The target is a Knr4/Smi1-like domain-containing protein from Bacteroidota.

Target sequence: MKVNEVIDLIKSTYPDSWFKEVNQEWIKEIESKYSELPKNLKTLYNQLGYGGIGPSHYAIHVLMEPEEIYDPLTAKELAGKLIVGDDFAGCCYAYDTQDNWQFGYIEHTGEFESLEGVYSDFIDFLRALATNEKE

Starting binder: SLAKLIREIFELIYIEMRLIAKVIEINEGDIDDEDVKKNVKNRLSFLFKKIIELIEEFLKEEQ

Every structure and binding effect here is predicted by computer rather than measured.

## Mutant 1

Does binding survive the binder edits Y14->E + R18->K intact?

Prediction: No, it weakens, so the starting design remains the running best. On the binder's first helix, Y14 rests against target Y70 and D71, while R18 hydrogen-bonds to the backbone of target E67 and E68. Glutamate finds no steady partner, perhaps repelled by D71. Lysine still touches target I69 but loses the bonds that arginine supplies.

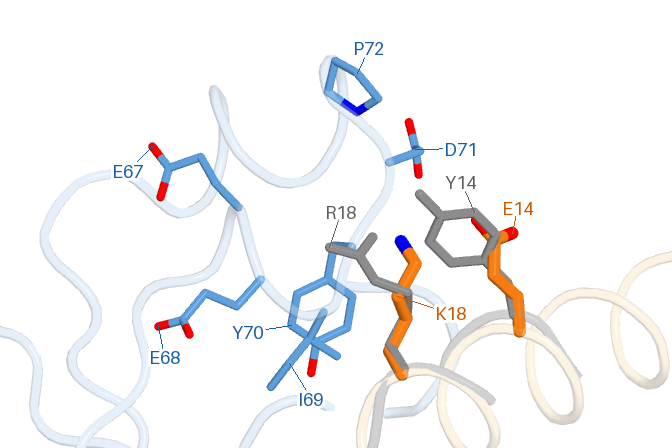
Y14->E and R18->K near target E67 through P72, with old side chains gray, new ones orange and target residues blue. In every panel, a dashed line is a polar contact in that particular model; the description keeps to bonds found in a majority of the models.

## Mutant 2

With L19->Y + N27->L, would the binder hold the target more firmly?

Prediction: No, far less firmly. L19, midway along the first helix, nestles among target H61, M64, I69 and D86, and N27 touches target K20. The mutant cannot be placed reliably. Tyrosine may be too bulky here, though either edit could be responsible.

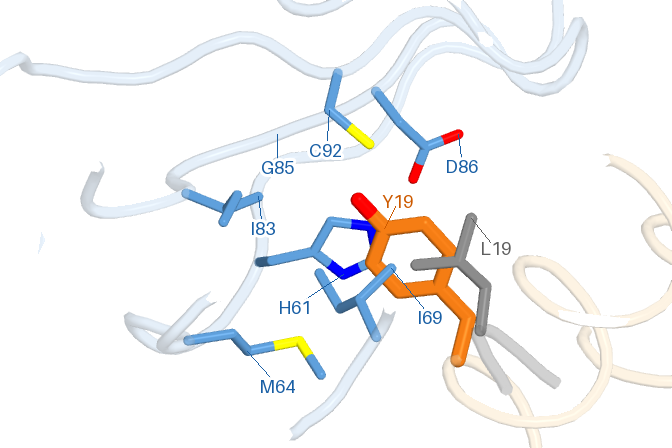
L19->Y among target H61, M64, I69 and D86.

## Mutant 3

Is binding diminished in the I26->E + D35->H + K38->Q + R43->Y mutant?

Prediction: No; it is greatly enhanced, and all four edits carry forward as the running best. Where I26 only leans on target Y50 and V62, E26 makes backbone hydrogen bonds with target K20 and Y50 and also bonds to target H61.

On the second helix, Y43 trades arginine's salt bridge with target D86 for hydrogen bonds to target D86 and H61, while staying against target F88. H35 and Q38 keep their predecessors' partners, target W18 and P55. The binder's unedited E16 also escapes the like charge of D86 and bonds to the backbone of target G90. The added hydrogen bonds plausibly explain the gain, but no edit is tested alone.

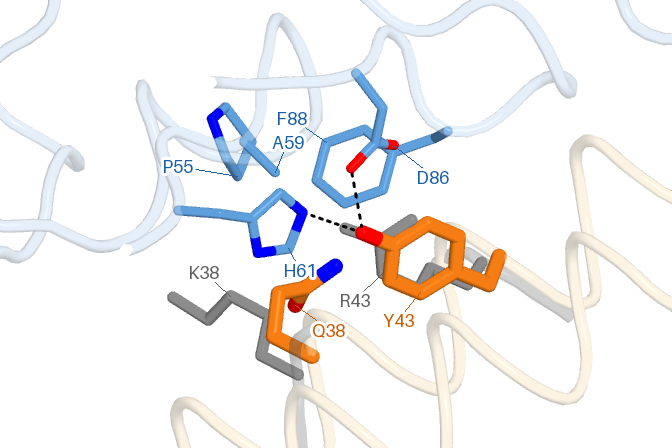
R43->Y and K38->Q with target P55, H61, D86 and F88.

## Mutant 4

Would E11->H + N27->W + H35->M + Y43->I likely compromise the binder's hold?

Prediction: Yes, likely severely. H11 gains hydrogen bonds to target D71 and H108, and W27 spreads over target W18, G51, G52 and P55. However, M35 lets go of W18, and I43 cannot make tyrosine's bonds to target H61 and D86. The losses apparently outweigh the new contacts.

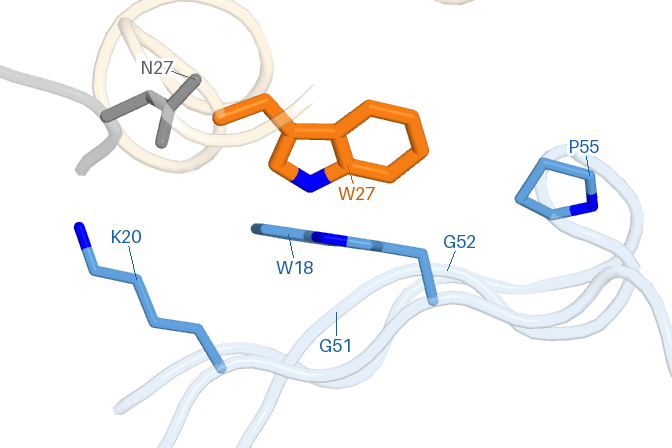
N27->W beside target W18, K20, G51, G52 and P55.

## Mutant 5

Does binding come through I15->D + N39->L intact?

Prediction: No, it weakens sharply. I15 sits between target I69, Y70 and H108. Aspartate loses H108, and putting a charge against such nonpolar neighbors is probably costly. L39 adds contact with target W18, without rescuing the pair.

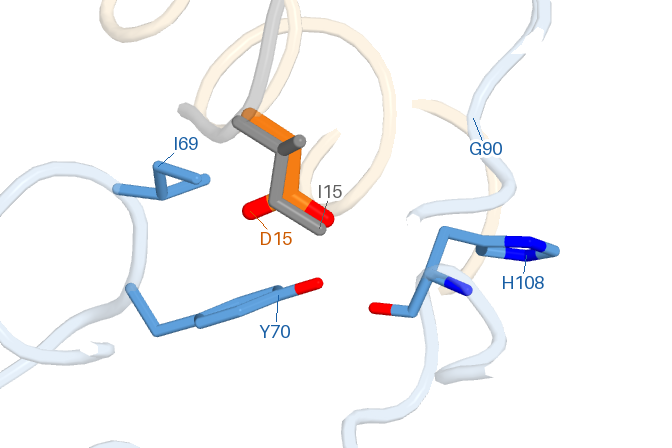
I15->D next to target I69, Y70 and H108.

## Mutant 6

Would E16->K + R18->G + N42->D + K50->E give a firmer grip?

Prediction: No, a much looser one. Glycine removes R18's bonds to the target backbone. K16 shifts its backbone bond from target G90 to F88, D42 bonds to target S56 instead of P55, and E50 settles against target A89. Losing arginine is a plausible cause, echoing mutant 1.

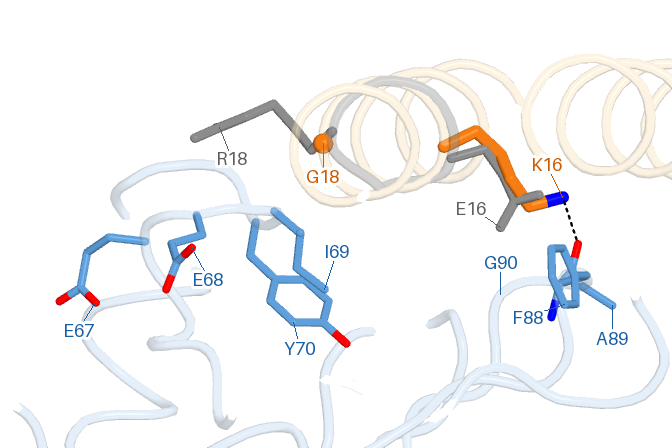
E16->K and R18->G with target E67, E68, F88 and G90.

## Mutant 7

Is binding diminished by I15->L + R18->Y?

Prediction: Yes, greatly, and no dependable bound arrangement emerges. Tyrosine probably cannot reproduce R18's bonds to target E67 and E68. Leucine keeps position 15 hydrophobic, but its different branching may also matter.

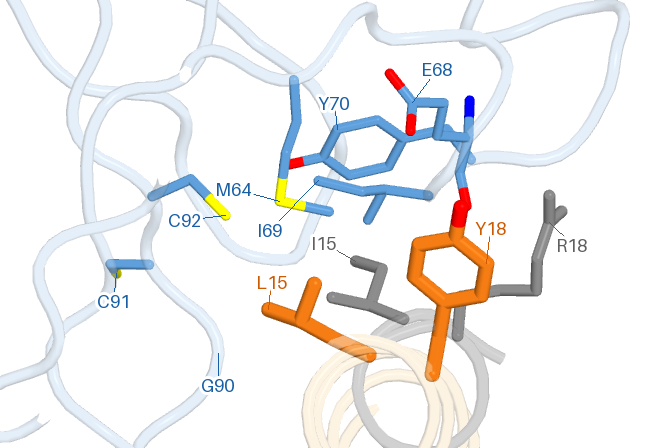
I15->L and R18->Y near target E68, I69 and Y70.

## Mutant 8

Is E8->F + L12->F + Y43->R + F46->H likely to compromise the hold?

Prediction: Yes, badly. F8 moves from target T109 to H108, F12 leaves H108 for target A89 and G90, and H46 loses A89. R43 restores the salt bridge with target D86 but forfeits the bond to target H61, suggesting that an opposite charge need not be D86's best partner.

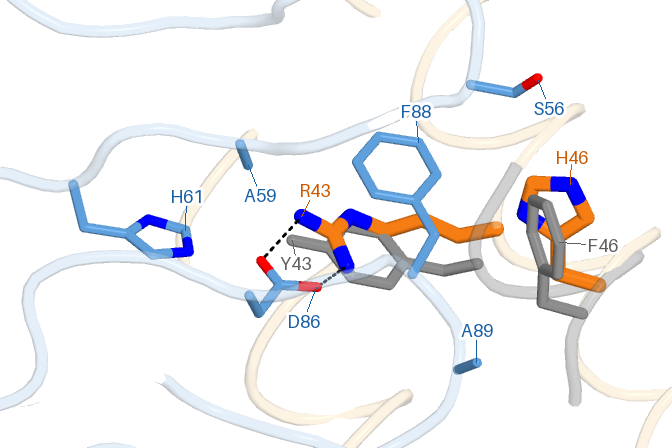
Y43->R and F46->H by target H61, D86, F88 and A89.

## Mutant 9

Does binding survive Y14->E + L19->N intact?

Prediction: No, it weakens greatly, leaving the binder's placement uncertain. Y14 and L19 both lie against target I69. Making them charged and polar, respectively, probably strips away hydrophobic packing that seats the first helix.

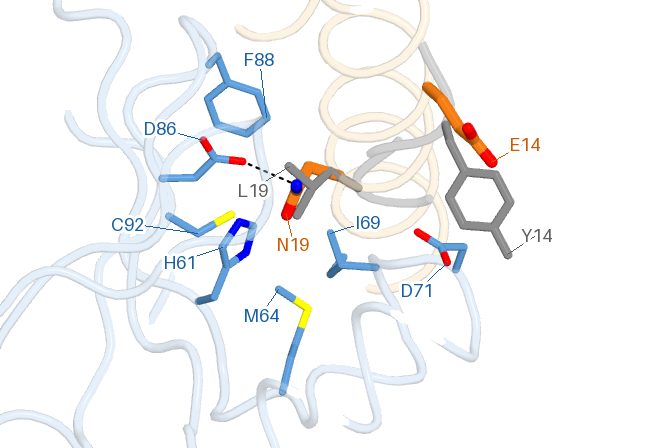
L19->N and Y14->E around target M64, I69, D71 and D86.

## Mutant 10

Would the binder hold on more firmly with H35->D + N39->D?

Prediction: No, far less firmly, with no trustworthy model of the complex. H35 and N39 face the rings of target W18 and F88. The starting design accommodates D35, so the trouble may lie with D39, or with two negative charges one helical turn apart.

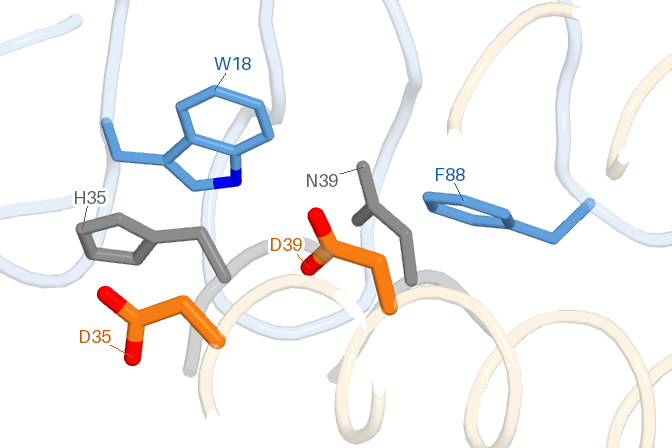
N39->D and H35->D, laid onto the running best's pose, beside target W18 and F88.

## Mutant 11

Is binding diminished in the E8->M + E16->V + H35->D + Y43->V mutant?

Prediction: Yes, heavily. Its contacts cannot be read with confidence, but valine side chains cannot replace the hydrogen bonds from E16 to target G90 or from Y43 to target H61 and D86. The other edits alter residues touching target T109 and W18.

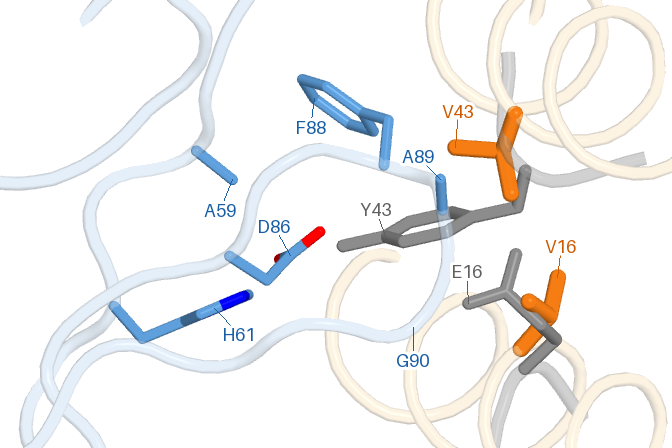
Y43->V and E16->V with target H61, D86, F88 and G90.

## Mutant 12

Would E16->R + R18->W + E26->L + Q38->M likely loosen the hold?

Prediction: Yes, drastically, and the binder finds no convincing position. E16, R18 and E26 all hydrogen-bond to the target, while Q38 rests on target P55. Replacing them together probably removes polar anchors along the first helix.

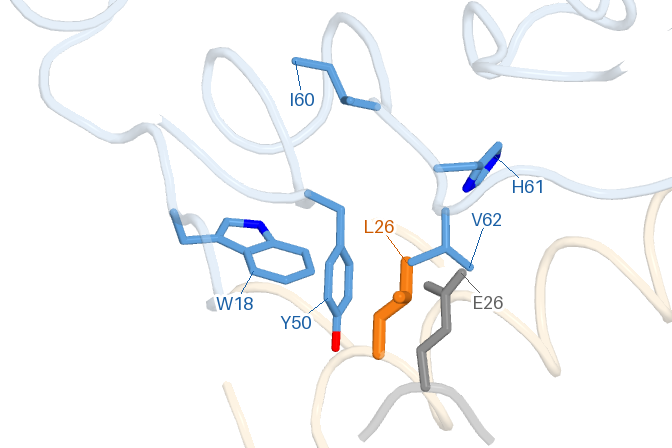
E26->L near target Y50, H61 and V62.

## Mutant 13

Does binding stay intact after E8->T + E26->S?

Prediction: No, it weakens. T8 touches target H108 instead of T109. S26 keeps the backbone bond with target Y50 but loses the bonds to target K20 and H61, possibly because serine lacks glutamate's reach.

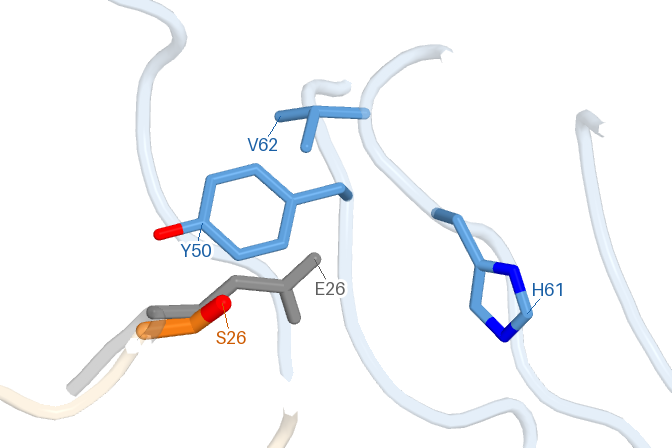
E26->S beside target Y50, H61 and V62.

## Mutant 14

With N39->L + F46->I, would the binder grip more firmly?

Prediction: No, less firmly. L39 again adds target W18, and I46 retains phenylalanine's partners, target F88 and A89. These contacts do not explain the decline, although elsewhere binder E8 and E16 slip off target T109 and A89.

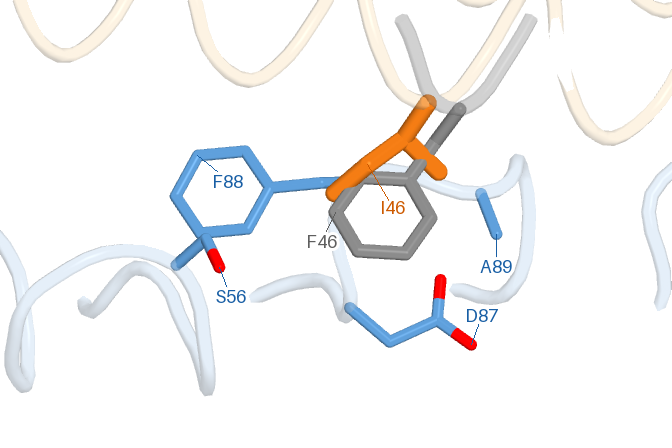
F46->I against target S56, F88 and A89.

## Mutant 15

Does E16->D + L19->I + V23->K + F46->L diminish binding?

Prediction: Yes, greatly. The shorter D16 loses the bond to target G90, I19 keeps leucine's partners, and L46 exchanges target A89 for S56. K23 only grazes target H61, yet binder E26 and Y43 both lose their bonds to that histidine, so the lysine may be disturbing its surroundings.

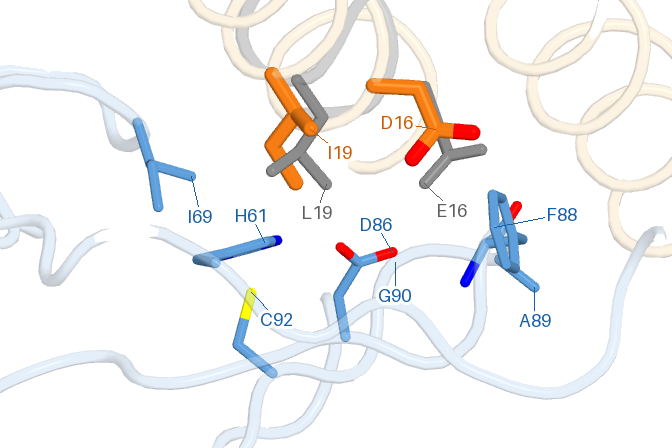
L19->I and E16->D among target I69, D86, A89 and G90.

## Mutant 16

Would L12->Y + I15->W + K22->Y + N27->E likely compromise the hold?

Prediction: Yes, severely, with no reliable bound structure. Large rings at 12 and 15 may crowd target H108 and Y70. The edits also remove K22's salt bridge to target E68 and replace N27, which bonds to target K20.

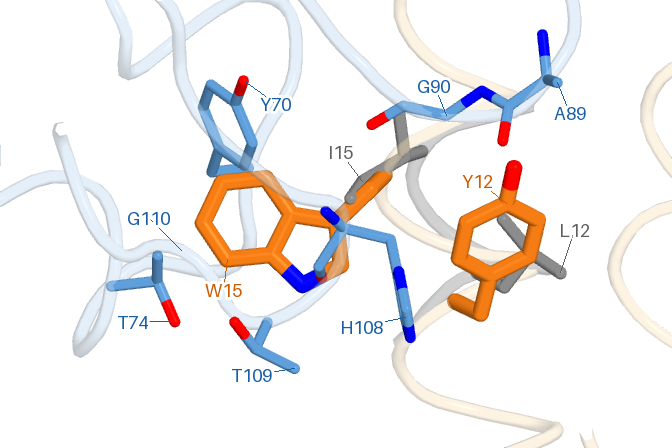
I15->W and L12->Y, laid onto the running best's pose, near target Y70, G90 and H108.

## Mutant 17

Does binding survive N39->M + F46->G intact?

Prediction: Yes, and it improves, making this the running best. M39 keeps contact with target F88 and reaches target G52. Its flexible, unbranched chain may fit where leucine does not. G46 all but abandons target F88 and A89, while binder L12 loses target H108 and E26 loses its bond to target H61. The contacts thus explain the gain poorly, and neither edit can be credited alone.

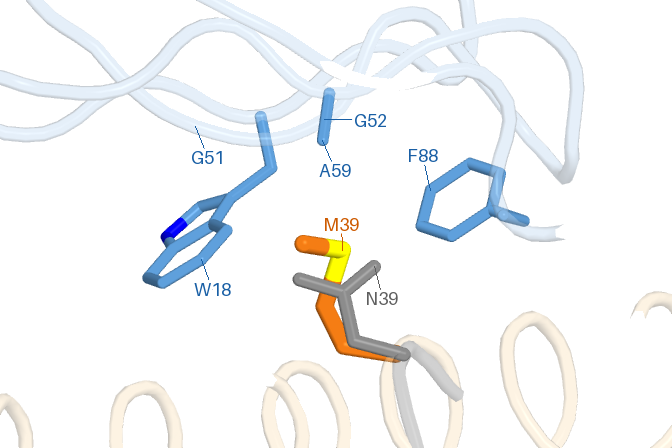
N39->M with target W18, G52 and F88.

## What this target wants

The best design overall is mutant 17, predicted to bind far better than the start. It carries I26->E + D35->H + K38->Q + N39->M + R43->Y + F46->G.

Final binder: SLAKLIREIFELIYIEMRLIAKVIEENEGDIDDEHVKQMVKNYLSGLFKKIIELIEEFLKEEQ

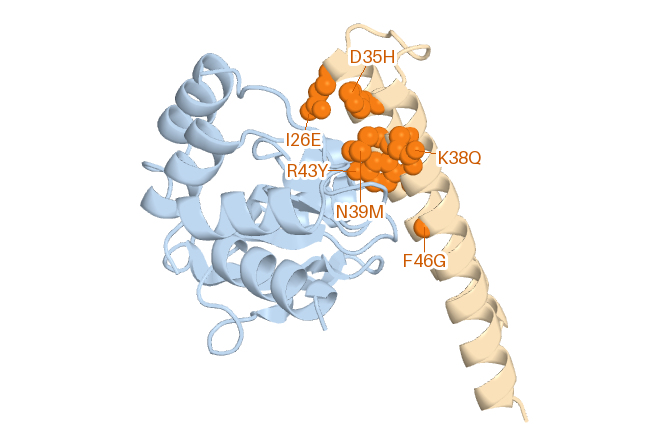
The final complex, with the target pale blue, the binder pale orange and side chains that differ from the start as orange spheres.

On the binder's first helix, the predictions favor Y14, I15 and L19 as a largely hydrophobic strip over target I69 and Y70. Long polar side chains surround it: E16 and R18 for the target backbone, K22 for target E68, and E26 for target K20 and Y50.

On the second helix, they favor histidine at 35 against target W18, methionine at 39 between target G52 and F88, and N42 bonded to the backbone of target P55. Tyrosine at 43 offers both a ring for F88 and a hydroxyl for target D86. A ring at 46 appears dispensable, at least alongside M39.

They disfavor acids at binder positions 14, 15 and 39, bulky rings at 12, 15 and 19, and replacing R18 or Y43. Because every mutant combines edits, each of these preferences is an inference.